# Mutational analysis of a minibinder against an archaeal RNase III domain-containing protein

The target was an RNase III domain-containing protein from a Candidatus Bathyarchaeota archaeon.

Target sequence: MMKLFPFVEKFRSLEEVMADHKLAALGDAFVNFVYSLALSKKENRPLGIRVKGSVLSKSLKAAELRGFLPSRIDSHAQADAAEALIVYAWMRNIISINEAISILSEADTATEAFTRLLRVIAERIKKKERKGLF

Starting binder sequence: HADDEDLEFIDFLLDIFEYAAQDGKADREDLKALYERLASYLDDDDSEGSELFDHAFKFLRALLDIIEEEDS

Predicted structure:
């Protein structure tokens, strides 16, 4: 059986996922698409928005995920790490787009929305690590 | 009216991503066909929701670029 995303199988740790530049670039596009969908659902009309890097870096900190990153990493690299983690989770079926939309739609601010999303993802990854995700 | 058509097209995009890609039933040709249909939709579309479709287009483009790099 041919998998559509075989390249995600190479990652051996969260640290590797969160440092990957290709995942970060894909994740940037992914979070903008998914958050725009969440806002569109909330407002019942098609809307587009870009997610600020500061939102993502603050959300990564609030979700207590900075421990997987080197010391003295800047906020841009923290935003990249969040983006990489989110799209990785989607590609591994840890979270669906519909689940992400539901979580993001229920928060009042973008930072709260992504904090909640990252917390769900982190909890599910912990479960899968006990079952050999890596 | 136009918003309803745009939302229906987005539901179609989501069906491809959630059902086909996640279940392993879509292949690269299905994603390439979706890319061409989205590009055609954007060329003909003057709706105010086009920023949402730009994000969808950029995501699908980035995804296809990664898949094609794997093909060495």
């Amino acid at each position: 059986m041919m998998k559509l995303f075989p390249f995600v199988e190479k990652f051996r740790s969260l640290e590797e996922v969160m440092a990957d530049h290709k995942l970060a670039a894909l994740g940037d596009a992914f979070v903008n698409f998914v958050y725009s969908l969440a806002l569109s659902k909330k407002e019942n009309r098609p809307l587009g928005i870009r997610v600020k890097g500061s939102v993502l870096s603050k959300s990564l900190k609030a979700a207590e995920l900075r421990g997987f990153l080197p010391s003295r990493i800047d906020s841009h690299a923290q935003a990249d790490a969040a983006e990489a983690l989110i799209v990785y989770a989607w590609m591994r079926n840890i979270i669906s787009i519909n689940e992400a939309i539901s979580i993001l739609s229920e928060a009042d601010t973008a930072t709260e929305a992504f904090t909640r999303l990252l917390r769900v993802i982190a909890e599910r990854i912990k479960k899968k690590e006990r079952k050999g995700l890596f | 009216h136009a918003d309803d058509e745009d939302l229906e097209f987005i539901d179609f995009l989501l069906d491809i991503f959630e059902y086909a890609a996640q279940d392993g039933k879509a292949d690269r040709e299905d994603l390439k066909a979706l890319y061409e249909r989205l590009a055609s939709y954007l060329d003909d579309d003057d709706s105010e929701g086009s920023e949402l479709f730009d994000h969808a287009f950029k995501f699908l483009r980035a995804l296809l670029d990664i898949i094609e790099e794997e093909d060495s």

All structures and outcomes described here came from computational prediction, and none was measured experimentally.

## 1. L7V and F59W

Introducing L7V and F59W into the starting binder greatly reduced predicted binding. The binder's Leu7 had rested against target Asn44 and Arg45, whereas the shorter valine made no stable contact. Trp59 kept the target partners of Phe59 (Leu26, Ala29, Phe30, Phe33 and Trp90), but binder Phe17, Glu18 and Ile67 each lost packing. The larger ring may have displaced the helices, although the two mutations could not be separated.

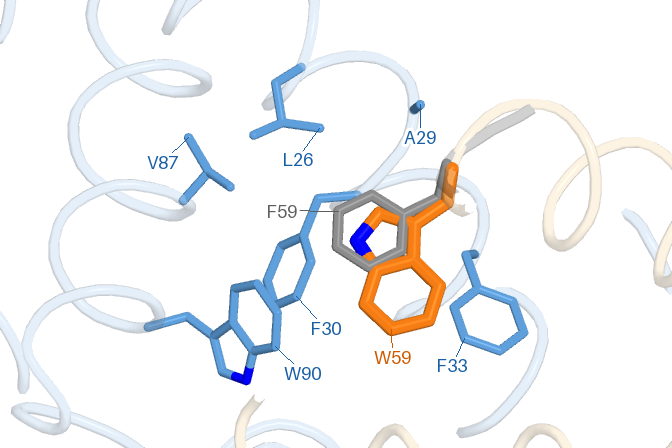
F59W, with the old side chain in gray, the new one in orange, and target residues including Leu26, Phe30, Phe33 and Trp90 in blue. Only one of the repeated predictions is pictured each time, with dashes for its possible hydrogen bonds; the text follows the consensus of the predictions, so the two can differ.

## 2. E18L and G49F

The combination of E18L and G49F was predicted to be strongly deleterious. The binder's Glu18 had hydrogen-bonded to the backbone of target Ile97; leucine lay against Ile97 and Asn98 but had no polar side-chain group to offer. Binder Phe49 made fuller contact with target Pro46 than glycine had, while binder Leu14 and Phe17 lost hydrophobic contacts. The new packing apparently did not compensate for these losses.

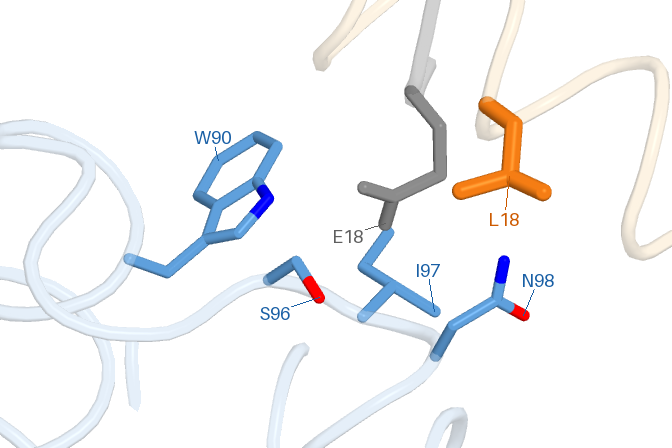
E18L beside target Trp90, Ser96, Ile97 and Asn98.

## 3. E18K and A26H

With E18K and A26H, predicted binding was reduced. Lysine reversed the charge at binder position 18, gave up the hydrogen bond to target Ile97 and only grazed Asn98. Unlike a carboxylate, its ammonium group cannot accept a hydrogen bond from a backbone amide, which may have contributed. In the binder loop, His26 lost the marginal contact that alanine had made with target Leu4.

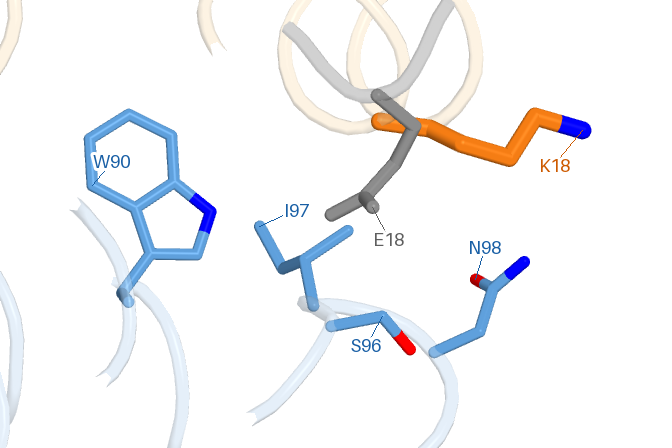
E18K near target Ser96, Ile97 and Asn98.

## 4. I10L and D27N

The variant carrying I10L and D27N was predicted to be neutral. At binder position 10, leucine met target Leu37 as isoleucine had, consistent with their similar size and hydrophobicity. Binder Asp27 had only brushed target Leu4, so little was lost when asparagine made no lasting contact. The starting design remained the parent sequence.

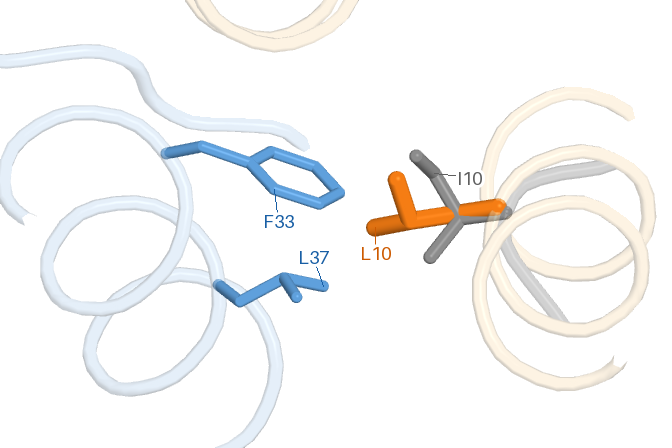
I10L with target Phe33 and Leu37.

## 5. A56D and E70T

Predicted binding was sharply reduced by A56D together with E70T. In the parent sequence, Ala56 lay against target Phe33 and Glu70 against target Phe7. The variant could not be placed reliably on the target, leaving its contacts unknown. Burying a carboxylate against an aromatic ring would plausibly be costly, though the shorter side chain at position 70 might also have mattered.

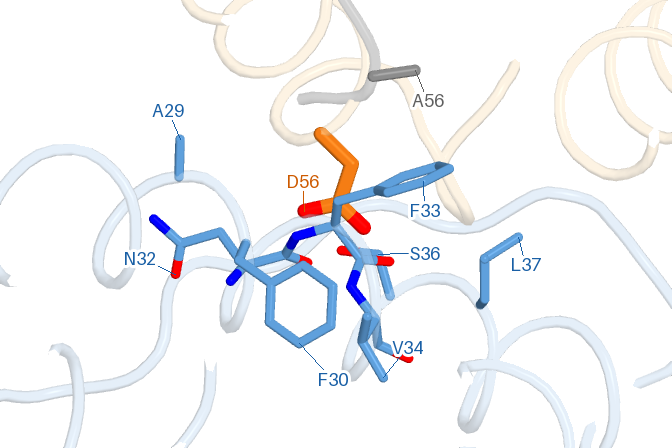
A56D superimposed on the pose of the parent sequence, with target Phe33 and neighbours including Ala29, Ser36 and Leu37.

## 6. Q22Y and L63N

Q22Y and L63N were jointly predicted to be highly deleterious. The binder's Gln22 had hydrogen-bonded to target Asn93, and its Leu63 had sat among target Phe5, Leu26 and Trp90. No dependable bound arrangement emerged for the variant. A polar asparagine probably suited that hydrophobic cluster poorly, but the bulky tyrosine in the loop could have shared responsibility.

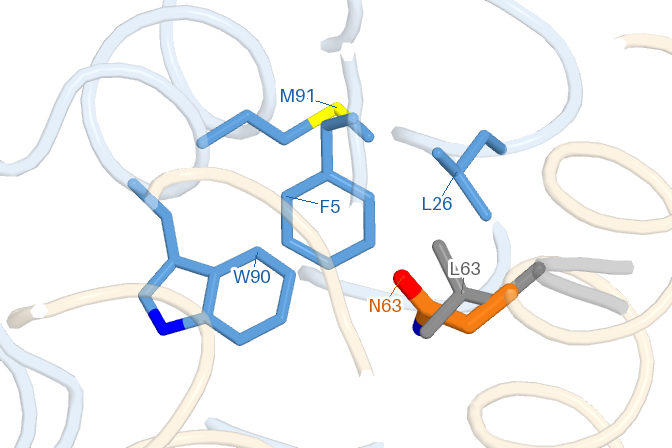
L63N overlaid on the pose of the parent sequence, among target Phe5, Leu26, Trp90 and Met91.

## 7. L63V and E69R

Pairing L63V with E69R greatly reduced predicted binding. Binder Val63 still reached target Phe5 but no longer met Leu26 or Trp90, suggesting that this site needed length as well as hydrophobicity. Meanwhile, the salt bridge from binder Glu69 to target Lys22 disappeared, and arginine found no stable partner. This variant alone could not apportion the loss.

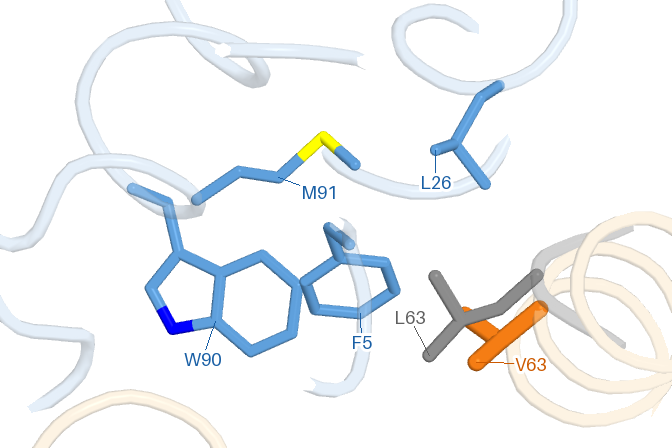
L63V facing target Phe5, Leu26, Trp90 and Met91.

## 8. Q22E and L52F

The mutations Q22E and L52F were together predicted to be beneficial. Binder Phe52 retained the contacts of leucine with target Phe33, Ser36, Leu37 and Pro46 and extended to Leu47. Nearby, binder Phe53 gained target Pro46 and binder His55 gained target Gly48, although some packing was lost elsewhere.

Binder Glu22 gave up the hydrogen bond to target Asn93 and scarcely touched it. Fuller occupation of the surface between the target's helix and loop by the aromatic ring was therefore an attractive explanation, though neither mutation was tested alone. Both were carried forward in the new parent sequence.

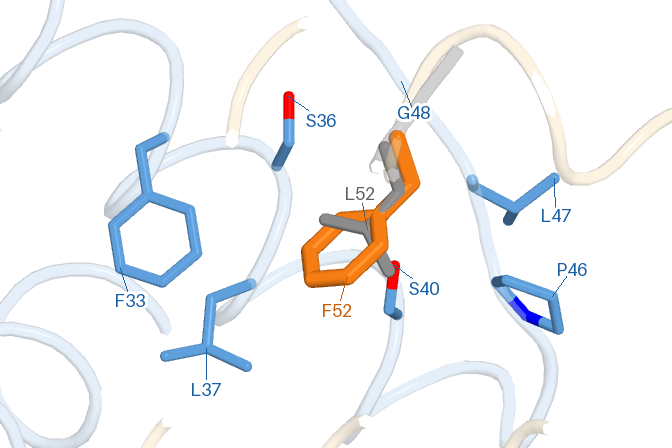
L52F against target Phe33, Ser36, Leu37, Pro46 and Leu47.

## 9. A21S and E69R

Predicted binding was essentially unchanged by A21S and E69R. Serine, small like alanine, kept binder position 21 against target Trp90, and binder Phe17 regained contact with that ring. Arg69 again forfeited the salt bridge to target Lys22. Unless other gains masked its loss, the bridge appeared dispensable, which pointed toward L63V as the larger problem in variant 7. Neither mutation was retained.

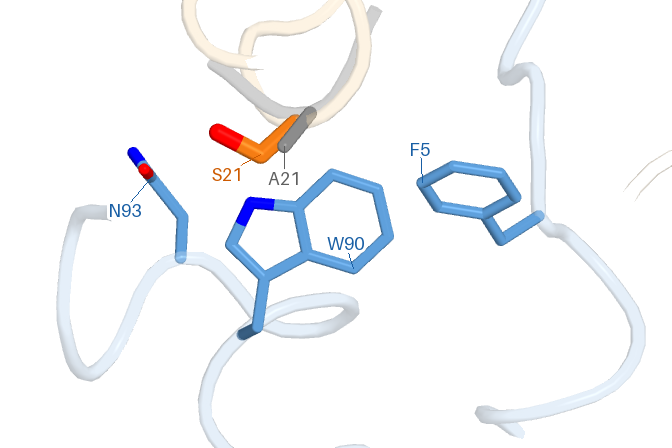
A21S alongside target Phe5, Trp90 and Asn93.

## 10. L31A and E69R

When E69R was combined with L31A, predicted binding was greatly reduced. This time binder Arg69 lay close to target Lys22, replacing a salt bridge with neighbouring positive charges. Binder Ala31 contacted target Leu4, which leucine had only skimmed. Since E69R had been tolerated in variant 9, the contacts did not fully explain so large a drop; shortening Leu31 may have loosened the binder's own core.

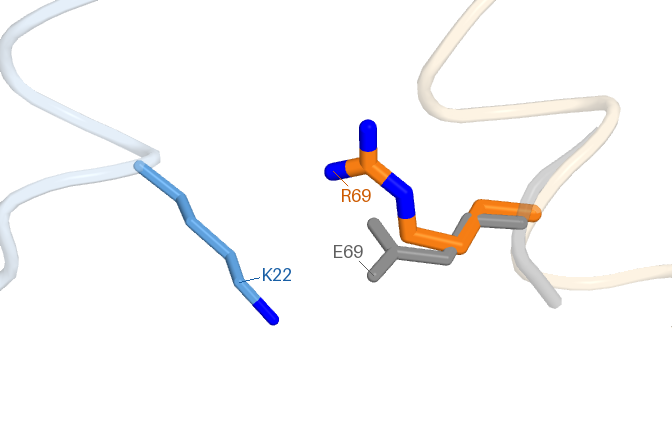
E69R and target Lys22.

## 11. E22F and F53L

E22F with F53L was predicted to be strongly deleterious. Where binder Glu22 had hardly reached target Asn93, phenylalanine spread across Asn93, Ile95 and Ser96. Leucine at binder position 53 lost the contact with target Pro46. The cost could have come from covering a largely polar patch with a nonpolar ring, from losing aromatic packing against proline, or from both.

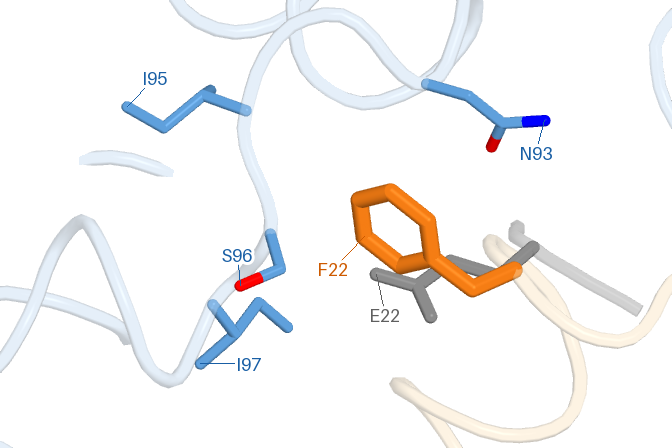
E22F next to target Asn93, Ile95, Ser96 and Ile97.

## 12. F52Y and F59I

A large reduction in predicted binding followed the mutations F52Y and F59I. The two binder phenylalanines had covered adjoining, mostly hydrophobic patches around target Phe33, and the variant had no trustworthy bound model. Tyrosine added a hydroxyl that may have lacked a partner, while isoleucine replaced a broad ring with a smaller, branched group. Either could have spoiled the fit.

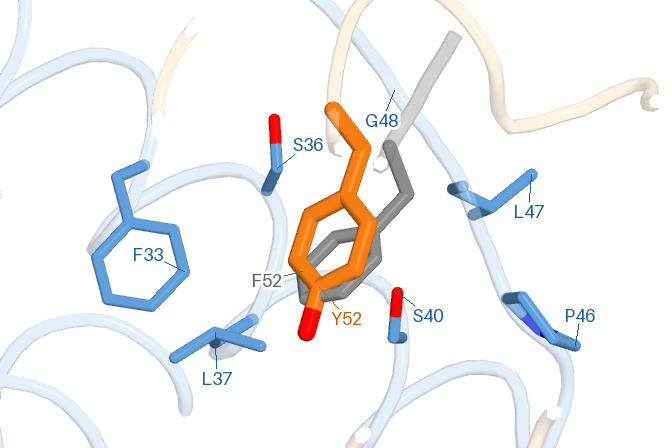
F52Y with target Phe33, Ser36, Leu37, Ser40 and Pro46.

## 13. I10K and F59Y

The I10K and F59Y pair was predicted to be severely deleterious. In the parent sequence, Ile10 touched target Pro46, and Phe59 occupied the pocket lined by target Leu26, Ala29, Phe30, Phe33 and Trp90. The variant's placement was too uncertain to assign contacts. Both mutations brought polar groups to nonpolar contacts, so the cost of stripping away their water was a possible cause.

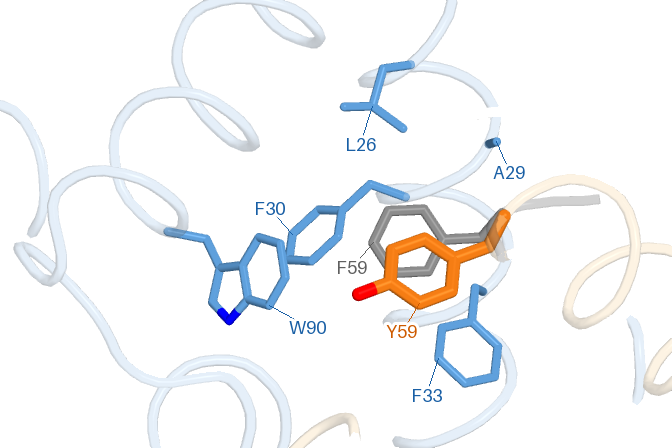
F59Y among target Leu26, Ala29, Phe30, Phe33 and Trp90.

## 14. E48L and F59V

For E48L and F59V, predicted binding was greatly reduced. Leucine could not sustain the salt bridge between binder Glu48 and target Arg45, and valine was probably too small to fill the pocket occupied by Phe59. No reliable complex was obtained. Larger, smaller and more polar replacements for Phe59 had now all fared poorly, suggesting a close fit for phenylalanine, although each came with a second mutation.

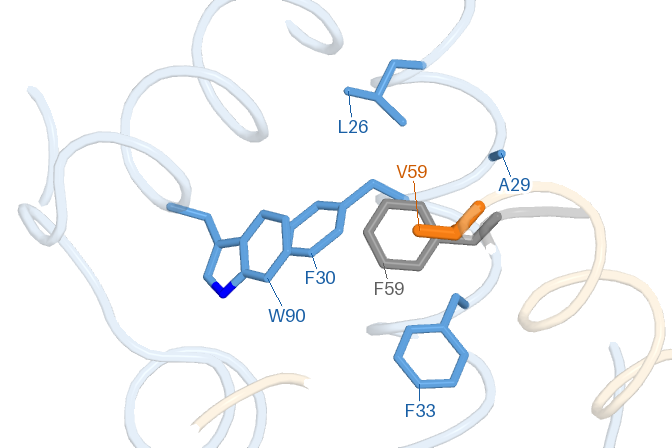
F59V surrounded by target Leu26, Ala29, Phe30, Phe33 and Trp90.

## 15. E22D and D71N

Predicted binding was improved by E22D and D71N. Binder Asp22, like glutamate, made only glancing contact with target Asn93. Near the binder's C terminus, Asn71 lightly touched target Leu4 and Pro6, where aspartate had had no stable partner. Binder Ile66 gained contact with target Lys22, while binder Leu14 and Phe17 lost target Asn98 and Ile97, respectively. These small shifts did not clearly explain the gain. The variant became the parent sequence.

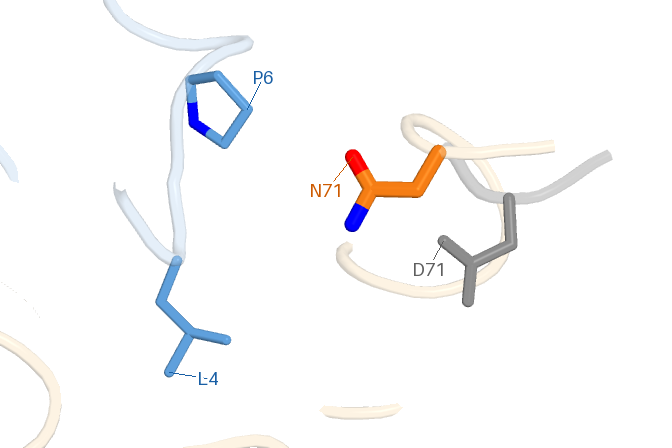
D71N near target Leu4 and Pro6.

## 16. E18Q and H55K

Together, E18Q and H55K were predicted to be deleterious. Binder Gln18 preserved hydrogen bonds to the backbone of target Ile97 and Asn98 and engaged the Asn98 side chain, but lost packing against Ser96 and Ile97. Binder His55 had contacted target Asn32, Gly48 and Ile49 and hydrogen-bonded to the Ile49 backbone; lysine kept only Asn32. Release of that target loop was a plausible contributor.

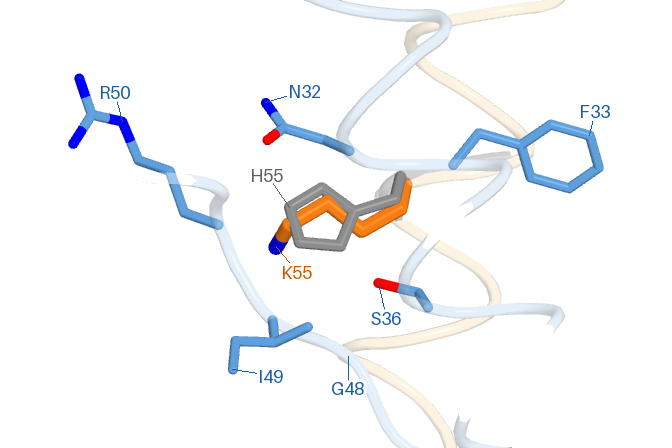
H55K beside target Asn32, Gly48, Ile49 and Arg50.

## 17. F17L and K25E

The variant bearing F17L and K25E showed reduced predicted binding. Binder Leu17 kept the contact of phenylalanine with target Phe33 and added Ile97, while binder position 25 had no persistent target contact before or after. The contacts thus offered no explanation. Altered packing within the binder, or extra negative charge on an already acidic protein, remained possibilities.

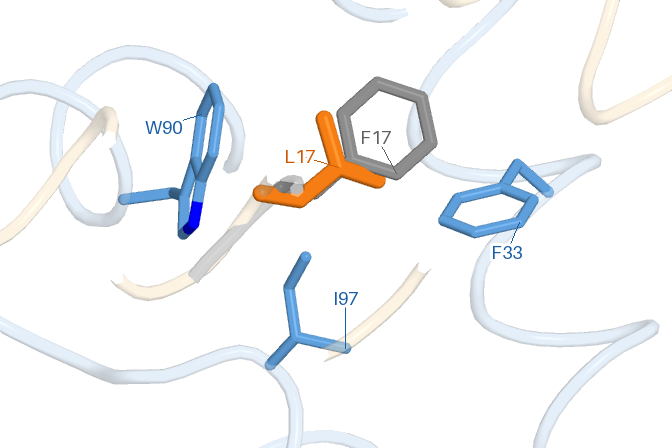
F17L with target Phe33, Trp90 and Ile97.

## 18. K25E and H55K

Combining K25E with H55K was predicted to be deleterious. Binder Glu25 made no stable target contact. Binder Lys55 lay against target Asn32 and the similarly charged Arg50, and again lacked the interactions of histidine with Gly48 and Ile49. The repeated loss supported a role for histidine at this loop, although K25E had also appeared in a poorer variant.

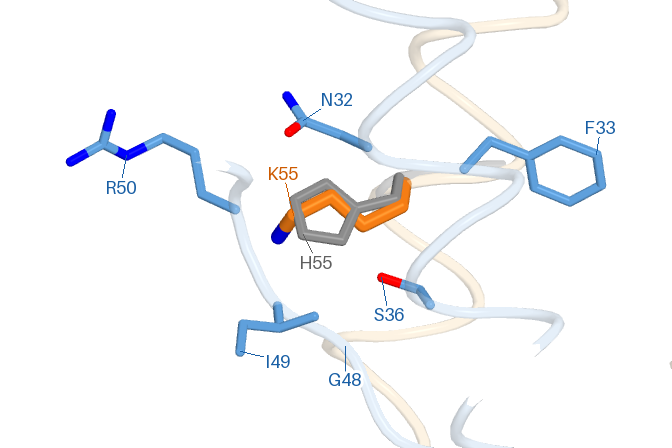
H55K with target Asn32, Phe33, Gly48, Ile49 and Arg50.

## 19. K25E and E70D

K25E and E70D reduced predicted binding. Binder Glu70 had rested on target Phe7 and formed a salt bridge with Lys22. The shorter aspartate contacted target Pro6 and Phe7 and hydrogen-bonded to the Phe7 backbone, but the bridge was lost, as was the packing of binder Ile66 and Glu69 against target Lys22. Binder Glu25 merely brushed the target's N terminus. The reach of glutamate at position 70 may have mattered, but every variant containing K25E had lost ground, so attribution remained open.

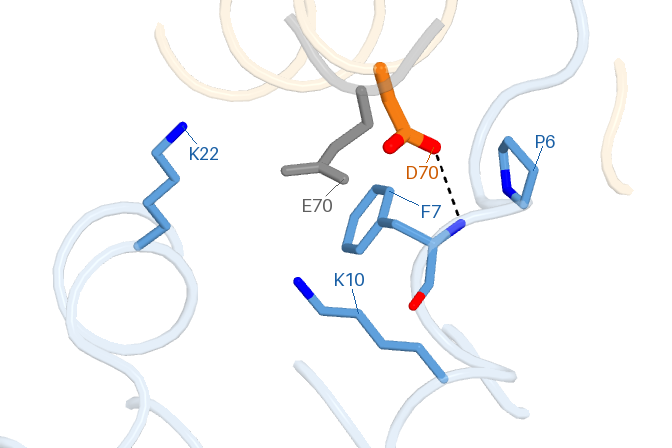
E70D among target Pro6, Phe7, Lys10 and Lys22.

## The resulting design and the preferences of the target

The best design was variant 15, which differed from the start by Q22D, L52F and D71N. Its predicted binding was greatly improved over that of the starting binder, and its interface was modelled with confidence.

Final binder sequence: HADDEDLEFIDFLLDIFEYAADDGKADREDLKALYERLASYLDDDDSEGSEFFDHAFKFLRALLDIIEEENS

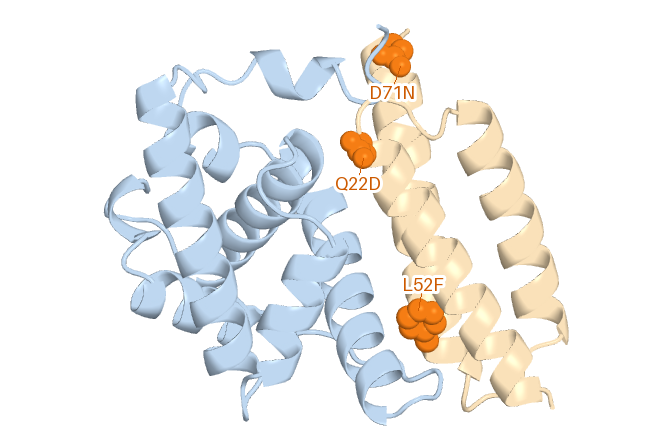
The whole final complex, with the target in pale blue, the binder in pale orange and the side chains that differ from the start as orange spheres.

The predictions favored a hydrophobic face along the binder's third helix, although paired mutations made each positional preference an inference. Phe52 spanned target Phe33, Leu37 and the Pro46 loop, a small Ala56 sat against target Phe33, and Phe59 filled the pocket bounded by target Leu26, Phe30, Phe33 and Trp90. Leu63 supplied the length to reach target Phe5, Leu26 and Trp90, and binder Ile66 and Ile67 continued the nonpolar surface.

Around this face, the favored designs kept binder Glu18 and His55 hydrogen-bonded to the target backbone, Phe53 against target Pro46, and Glu48 and Glu70 paired with target Arg45 and Lys22, respectively. Conservative changes at binder positions 10, 21 and 27 appeared tolerable, and acidic residues at position 22 accompanied both improvements.

The predictions argued against replacing binder Phe59, placing charge at positions 10 or 56, making position 63 shorter or polar, or putting an aromatic ring at position 22. They also disfavored variants that replaced Glu18 or His55, shortened Leu31 or reversed the charge of Lys25, even where new contacts formed.